# Shaping a nanobody against a death-on-curing toxin

The binder covers a surface formed by two helical stretches and the loop that runs between them, where an exposed arginine lies near several hydrophobic side chains and accessible backbone groups. The target is a type II toxin-antitoxin system death-on-curing family toxin from Actinomycetes, possibly a single domain of it, and the binder is a 125-residue nanobody. All structures and binding effects are computed estimates, untested by experiment.

Target sequence: MLHLTAEELIHIANRATDTTVGVRDAGLLESAAARPQTSVFGQDAYPDLVTKAPALTQSIVGNHALVDGNKRLGLGALIAFLGSTATP

Starting nanobody: QVQLVESGGGLVQAGGSLRLACIASGRTFSDDPMAWFRQAPGKEREFVAAILGFGGTTYYGESVKGRFTISRDNAKNTVYLQMNRLKPEDTAVYFCAALAGGYGDVSDPRDLDFWGQGTQVTVSS

The two are predicted to dock like this:
């Protein structure tokens, strides 16, 4: 399972908006990128695509790490995440 | 400035109940896993309970499963720990913690980014 990094999220946001996005809070972007990788008792808390994808997109939109384009980033990240993990 | 502040601790007789609250300020934690740990004198911090952001799934340490319930109220930026059927072994300082950044395991105290100052729970025989 491949997970997106904060740098990849910025790249996705730039492509989705056809601009260079403003990052309001880089820490919140890193947090969103990390959320699908949460573990508990040494086990993946979001064990499959069905749980990892919404964990990622909810964090992207809710954290609001960009000045603008957070919803477009959420959609773009979902598409990239599903595409990268569906081809292991 | 991010703060986690615990309240609701105190002295209670065995078999009794207490409800702890952890009020977060300085940011919203609604998408972040939150946890309770406890530490008795001379012992390492022990995982008590956790609640995830997305999905709201809860996890419990074996010693408290069935007796303690973690919940959250995102409108109040607050996490609760309902502790029932308390035993003297539950005596400890209880800490609230959050996994707000980076990759990590919510049950591992070394992975948690933010900690409260703790609240004392004392259970008498």
């Amino acid at each position: 399972m491949l997970h997106l990094t904060a740098e990849e999220l910025i790249h996705i946001a730039n492509r989705a908006t056809d601009t260079t996005v403003g990052v309001r809070d880089a820490g919140l972007l890193e947090s969103a990128a990390a959320r699908p990788q949460t573990s508990v008792f040494g086990q993946d808390a979001y064990p499959d695509l069905v749980t990892k994808a919404p964990a990622l997109t909810q964090s992207i939109v809710g954290n609001h790490a960009l000045v603008d384009g957070n919803k477009r980033l959420g959609l773009g990240a979902l598409i990239a995440f599903l595409g990268s993990t569906a081809t292991p | 400035q991010v703060q986690l502040v615990e309240s609701g601790g105190g002295l209670v007789q065995a078999g009794g109940s207490l409800r702890l609250a952890c009020i977060a300020s300085g940011r919203t934690f609604s998408d972040d896993p939150m946890a309770w740990f406890r530490q008795a004198p001379g012992k390492e911090r022990e995982f008590v309970a956790a609640i995830l952001g997305f999905g709201g799934t809860t996890y419990y340490g074996e010693s408290v499963k069935g007796r303690f319930t973690i919940s959250r109220d995102n409108a109040k930026n607050t996490v609760y720990l309902q502790m029932n059927r308390l035993k003297p072994e539950d005596t400890a300082v209880y800490f609230c913690a959050a996994l707000a950044g980076g990759y990590g395991d919510v049950s591992d105290p070394r992975d948690l980014d933010f900690w409260g100052q703790g609240t004392q729970v004392t259970v008498s025989s």

Numbering is sequential along each chain and follows no antibody scheme. Mutations are always in the binder, and target residues are identified as such. Each round is compared with the baseline, the best design so far.

Initially, CDR1 meets target R35, Q58 and S59. CDR2 covers target V40, F41, A45 and Y46 and reaches the adjoining helix, while framework F47 also rests on target F41. CDR3 runs from target S31 to G42, mostly forming hydrogen bonds that involve backbone atoms.

## Round 1

Together, D32→N, P33→W and G53→W are predicted to weaken binding. In CDR1, neutral N32 gives up the salt bridge to target R35, and W33 lies against target T38 and V40 instead of that arginine. W53 finds no stable partner, and its CDR2 neighbor F54 loses target Y46 and P54. Lost charge pairing and added bulk may both contribute.

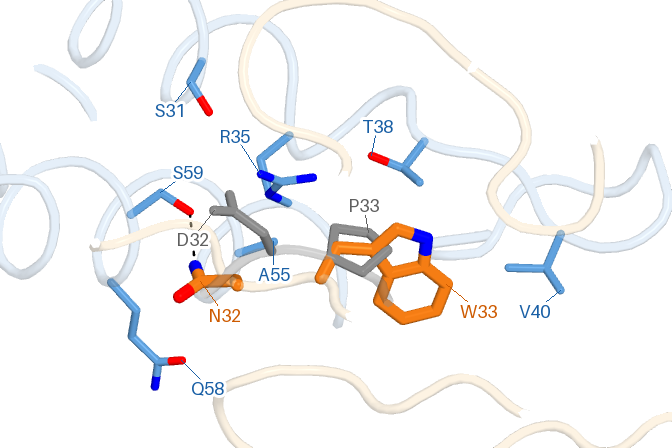
P33→W and D32→N near target R35, T38 and V40, with old side chains in gray, new ones in orange and target residues in blue. These views use one predicted model apiece and draw its polar contacts as dashes; the text goes by what most predictions agree on, which may be fewer bonds.

## Round 2

The model says D31→I and L99→P weaken the interface. I31 trades the hydrogen bond to target Q58 for a backbone bond to R35 and packing against S59, G62 and N63. In CDR3, the backbone bonds from position 99 to target R35 and from A100 to target S31 both disappear, perhaps because proline constrains the loop.

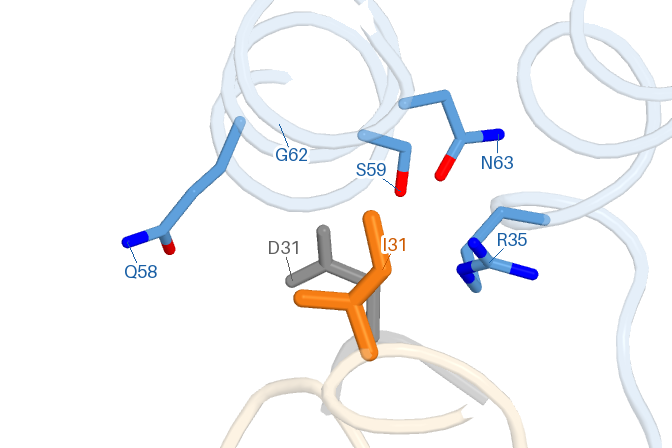
D31→I with target R35, Q58, S59, G62 and N63.

## Round 3

Once P33→D, F54→L and Y103→W are made, the binder is expected to grip far more loosely than the baseline. No reliable binding arrangement emerges. The original residues packed against target R35, the patch around Y46, and Q37, respectively, and the damage cannot be assigned to any one replacement.

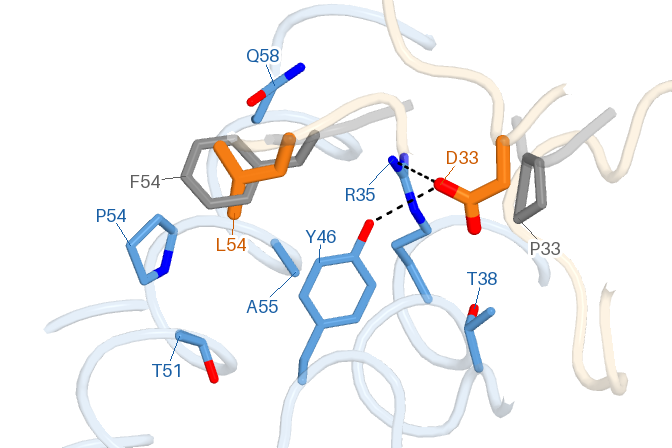
F54→L and P33→D with target R35, Y46, P54 and Q58.

## Round 4

With P33→K, Y59→N and D105→N introduced, predicted affinity falls sharply, and the binder's placement becomes uncertain. K33 plausibly brings a positive charge toward target R35, and N59 removes the ring that covered target V40 and F41. N105 lacks the carboxylate that likely accepted hydrogen bonds from the backbone of target F41 and G42.

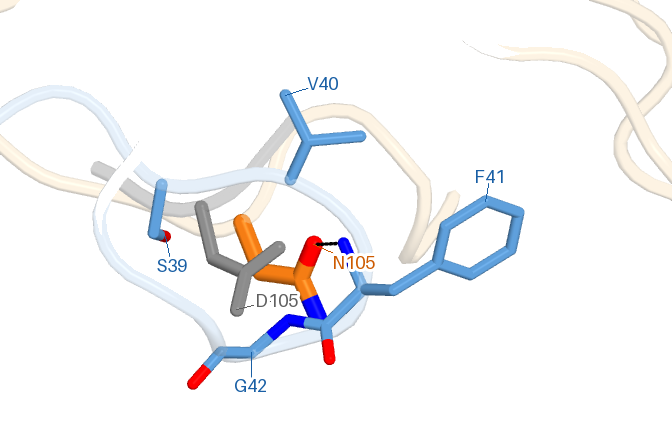
D105→N beside target S39, V40, F41 and G42.

## Round 5

Taken together, R27→K, V106→I and S107→T appear binding-neutral in the model. Position 27 still only grazes target L28. I106 keeps the backbone pairing with target S39 and the packing on V40, while T107 retains a hydroxyl and the bond to the backbone of target F41. The chemistry is largely conserved, although G104 loses a bond to target S39. These mutations are not carried forward.

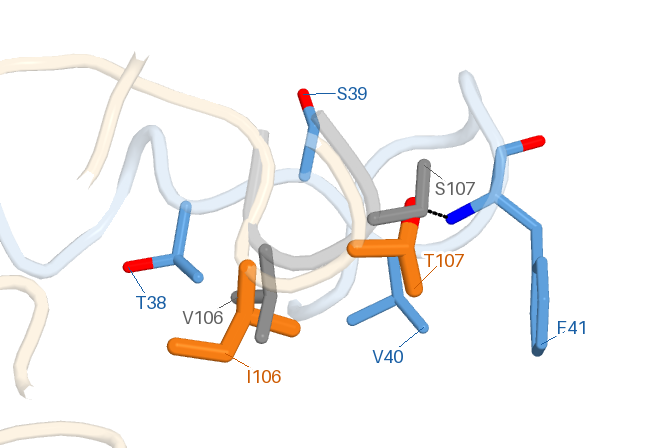
V106→I and S107→T along target S39, V40 and F41.

## Round 6

Given F54→A, L99→N and A100→E, the model expects diminished binding. F54 had bonded through its backbone to target Y46 and packed against Y46, P54, A55 and Q58, whereas A54 merely brushes target R35. Positions 99 and 100 also lose their backbone bonds to target R35 and S31, so both CDR2 and CDR3 give up support.

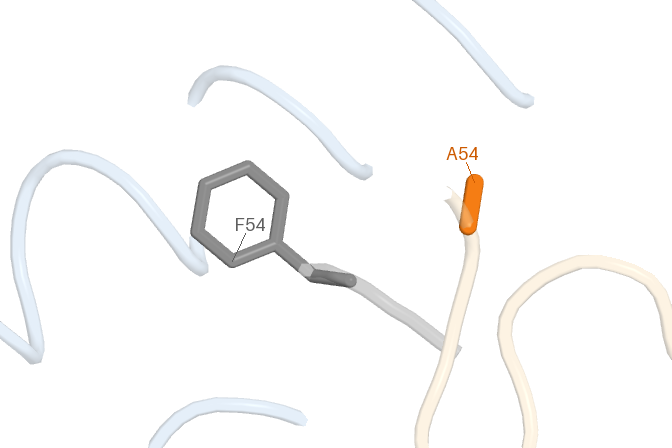
F54→A, with the old binder overlaid on the new pose and no target residue near enough to draw.

## Round 7

R27→F, P33→A and F54→Y leave predicted binding essentially unchanged. Y54 reproduces the contacts of phenylalanine, suggesting that the patch around target Y46 accommodates either ring. F27 has no lasting contact, and A33 loses the packing on target R35, while G102 gains a backbone bond to target T38. The starting design remains the baseline.

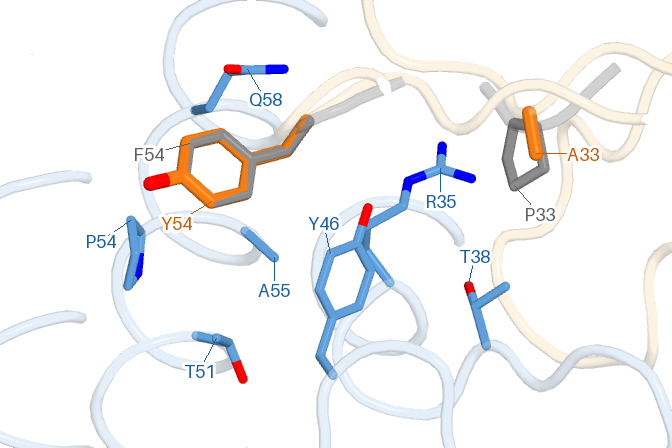
F54→Y and P33→A near target R35, Y46, P54 and Q58.

## Round 8

According to the model, G53→T and S107→D weaken the interface. T53 stays marginal to target Y46, and D107 keeps serine's contacts with target F41. The visible loss is the backbone bond from F54 to target Y46, so the contacts explain little. A charge beside the ring of target F41 may be unfavorable.

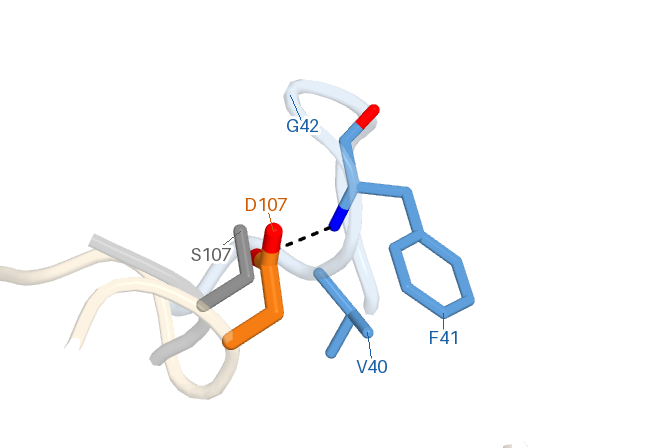
S107→D beside target V40, F41 and G42.

## Round 9

Once R27→Y, G53→R and G101→S are made, the binder is expected to grip about as tightly as the baseline. All three sit at the margins: Y27 has no stable contact, R53 skims target Q58, and S101 skims target S31 and A34. New bonds from D31 to target S59 and from G102 to target T38 may offset the lost bond between F54 and target Y46. The baseline is kept.

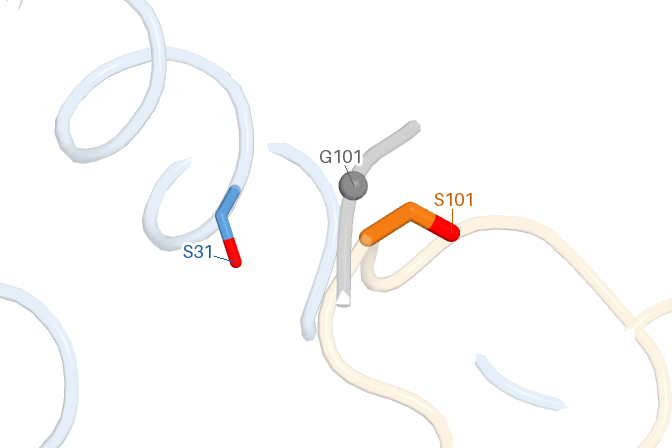
G101→S next to target S31.

## Round 10

With P33→D and V106→I introduced, predicted affinity falls. D33 gains a salt bridge to target R35 and a hydrogen bond to Y46, but L99 loses its bond to that arginine, and F54 shifts from target P54 toward R35. I106 keeps its contacts, adds target T38 and was tolerated in round 5. Suspicion therefore falls on D33, whose new bonds may come at its neighbors' expense.

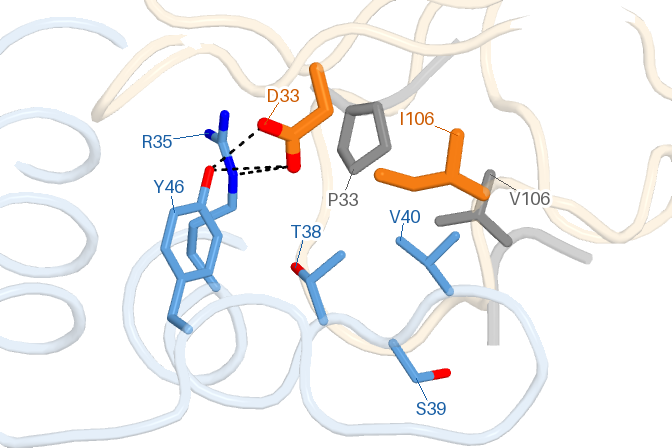
V106→I and P33→D with target R35, T38, V40 and Y46.

## Round 11

As a pair, L52→V and Y59→L appear to disfavor binding strongly, with no dependable complex predicted. L52 had covered target A45 and Y46, and Y59 target V40 and F41. Both CDR2 replacements are hydrophobic but smaller, which suggests that reach and shape matter here.

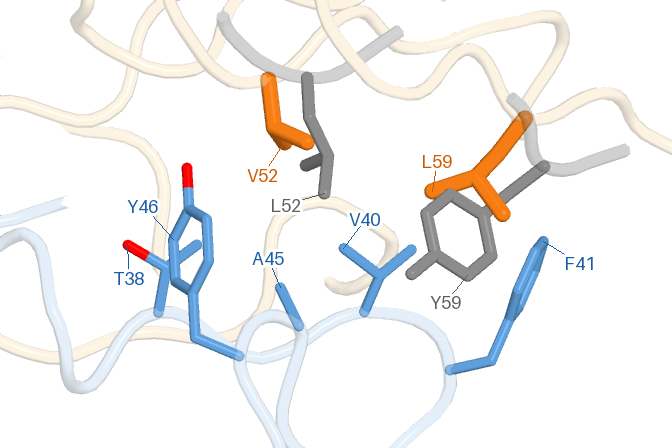
L52→V and Y59→L facing target V40, F41, A45 and Y46.

## Round 12

Given L99→E and S107→F, the model expects diminished binding. E99 keeps the backbone bond to target R35 and adds a salt bridge. F107 still packs on target F41 but has no hydroxyl to bond with its backbone. G104 also loses its bonds to target S39, and Y103 leaves target Q37. The loosening of CDR3 seems to outweigh the new charge pair.

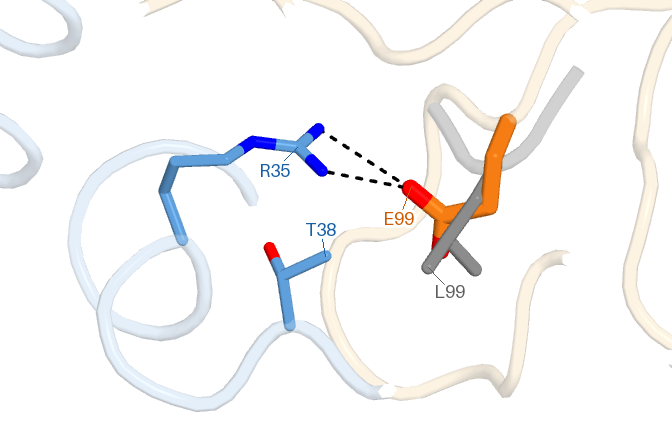
L99→E with target R35 and T38.

## Round 13

F54→Y, G102→S and Y103→P are predicted to strengthen binding. Y54 preserves the contacts around target Y46, and S102 remains at the fringe of target A34. P103 packs against both target A34 and Q37, where tyrosine reached only Q37, and G104 keeps its backbone pairing with target S39 while losing another bond to it. Since Y54 belonged to a neutral set in round 7, a better-fitting or stiffer CDR3 is a plausible cause. All three mutations enter the new baseline.

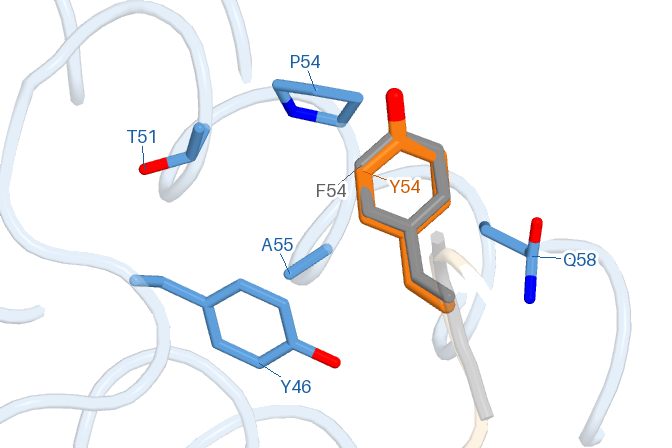
F54→Y against target Y46, P54, A55 and Q58.

## Round 14

The model says Y54→V and G104→V weaken the interface. V54 contacts the same target residues as tyrosine, and V104 still pairs with the backbone of target S39. However, the backbone bonds that D31, L99 and A100 make to target R35 in this baseline all disappear. The smaller side chain at 54 or the loss of glycine's flexibility could be shifting the binder.

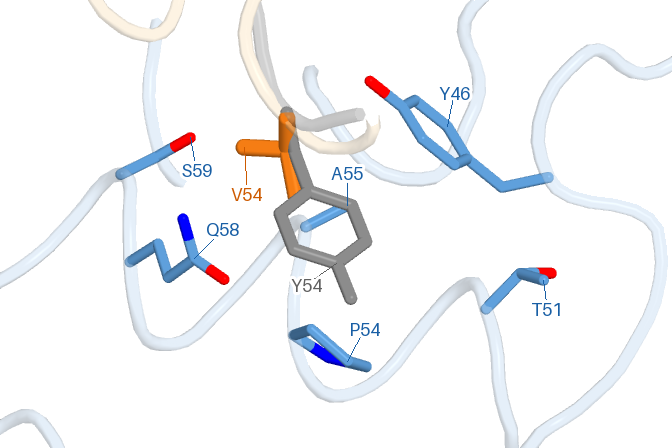
Y54→V against target Y46, P54, A55 and Q58.

## Round 15

Once L99→K, A100→L and P103→I are made, the binder is expected to grip more loosely than the baseline. I103 still covers target A34 and Q37, but positions 99 and 100 both lose their backbone bonds to target R35, which lysine may repel. D31 leaves target Q58 for a salt bridge with R35 and a bond to S59, apparently without making up the loss.

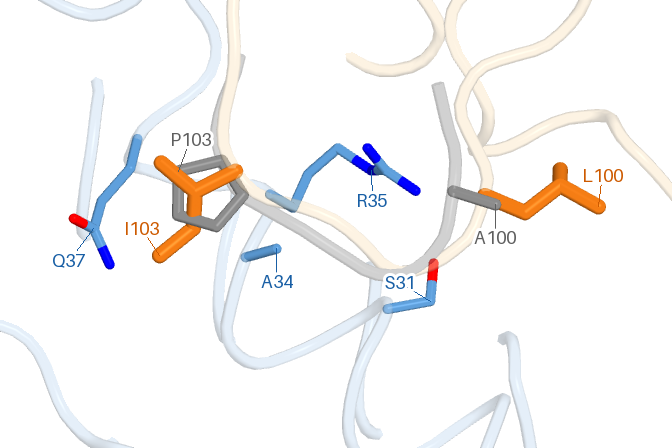
P103→I and A100→L with target S31, A34, R35 and Q37.

## Round 16

With L52→D, G104→Y and S107→G introduced, predicted affinity drops steeply, and the model cannot place the binder reliably. D52 puts a charge where leucine packed against target Y46. Y104 adds bulk at the backbone pairing with target S39, and G107 removes the side chain that engaged target F41. Any of these could be responsible.

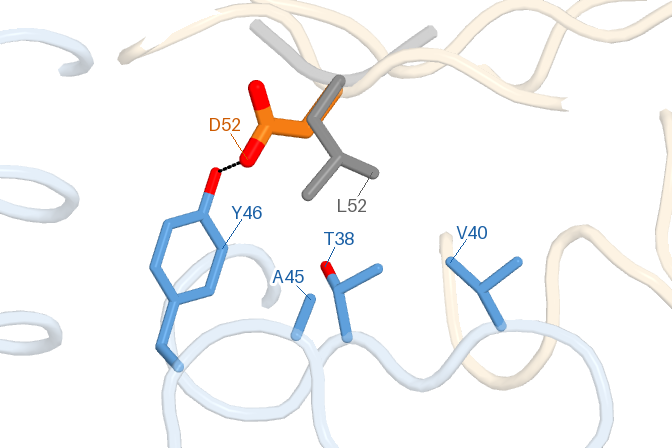
L52→D near target V40, A45 and Y46.

## Round 17

Taken together, L52→P and S107→R appear to disfavor binding strongly, and the modeled complex is again unresolved. Proline may distort CDR2 where leucine met target Y46. Arginine is much longer than serine and probably cannot reproduce its close bond to the backbone of target F41.

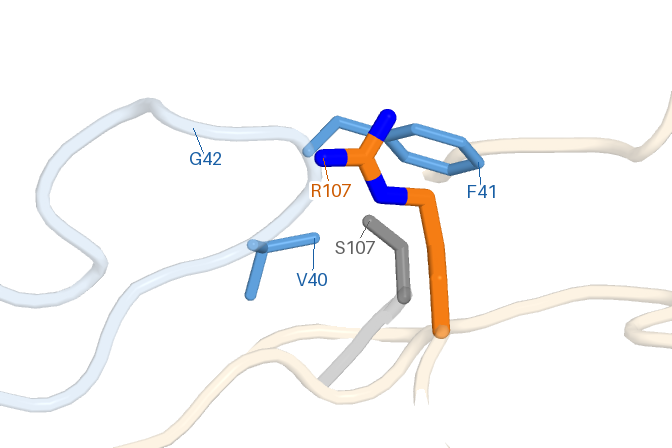
S107→R beside target V40, F41 and G42.

## Round 18

Given Y59→Q, L99→H and A100→V, the model expects diminished binding. H99 and V100 preserve the backbone bonds to target R35 and S31, and G104 and D105 gain bonds to target S39. Q59 still reaches target V40 but no longer F41, making the loss of aromatic packing the likeliest explanation.

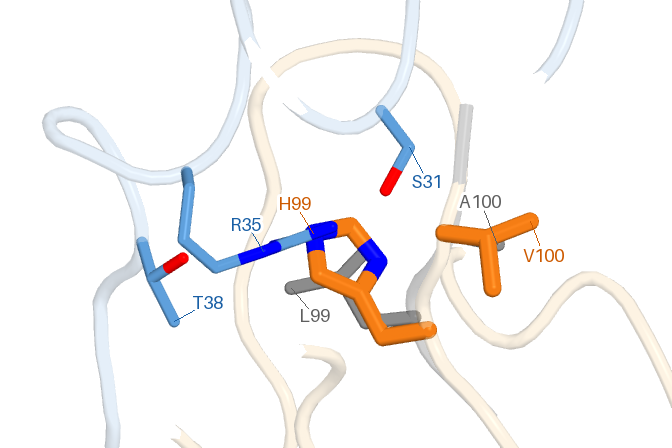
A100→V and L99→H with target S31, R35 and T38.

## Round 19

D31→Y and Y54→W are predicted to strengthen binding. Y31 gives up hydrogen bonds to target R35 and Q58 but extends its packing from Q58 and S59 to G62, where the absence of a side chain leaves room for a ring. W54 retains the contacts with target Y46, P54, A55 and Q58. Elsewhere, R27 gains a bond to target S31 and L52 regains target A45, while D32 and L99 lose bonds to target S31 and R35, respectively. Broader aromatic coverage of the helix may explain the gain, though neither mutation is isolated. Both are kept.

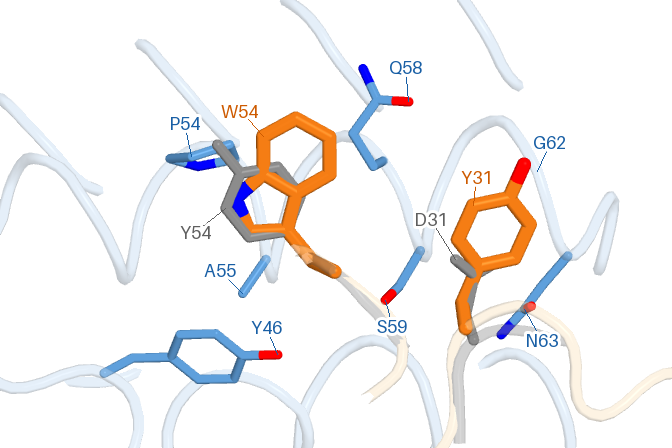
Y54→W and D31→Y against target Y46, P54, Q58, S59 and G62.

## The resulting design

The best design is that of round 19, which differs from the start by D31→Y, F54→W, G102→S and Y103→P. Its predicted binding is far better than that of the starting nanobody, and its interface is modeled with confidence.

Final nanobody: QVQLVESGGGLVQAGGSLRLACIASGRTFSYDPMAWFRQAPGKEREFVAAILGWGGTTYYGESVKGRFTISRDNAKNTVYLQMNRLKPEDTAVYFCAALAGSPGDVSDPRDLDFWGQGTQVTVSS

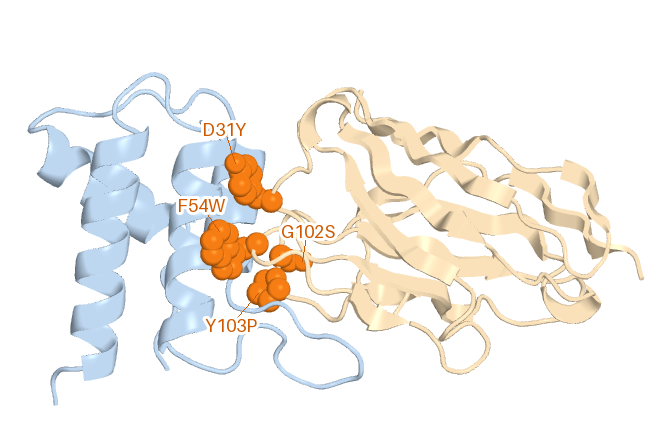
The whole final complex, with the target in pale blue, the binder in pale orange and side chains that differ from the start as orange spheres.

## What the target asks of a binder

The predictions favor broad hydrophobic coverage: an aromatic residue at 54 against target Y46, P54, A55 and Q58, tyrosine at 31 along the same helix, leucine at 52 on target A45 and Y46, and Y59 with F47 over target F41. Every set that alters 52 or 59, or removes the ring at 54, fares worse, although each includes other mutations.

Along the target loop from S39 to G42, the favored CDR3 has glycine at 104, aspartate at 105, valine or isoleucine at 106, and a small hydroxyl side chain at 107. The preceding S102 and P103 suit the edge near target A34 and Q37. Around target R35, the predictions favor keeping D32, a compact uncharged residue at 33, and L99 and A100. Position 27 tolerates varied side chains in the starting background.

The changes to avoid are smaller or polar replacements on the hydrophobic patches, bulk at 104, and bulk or charge at 107. Added charges near target R35 also fare poorly in the predictions, even when they form a new salt bridge.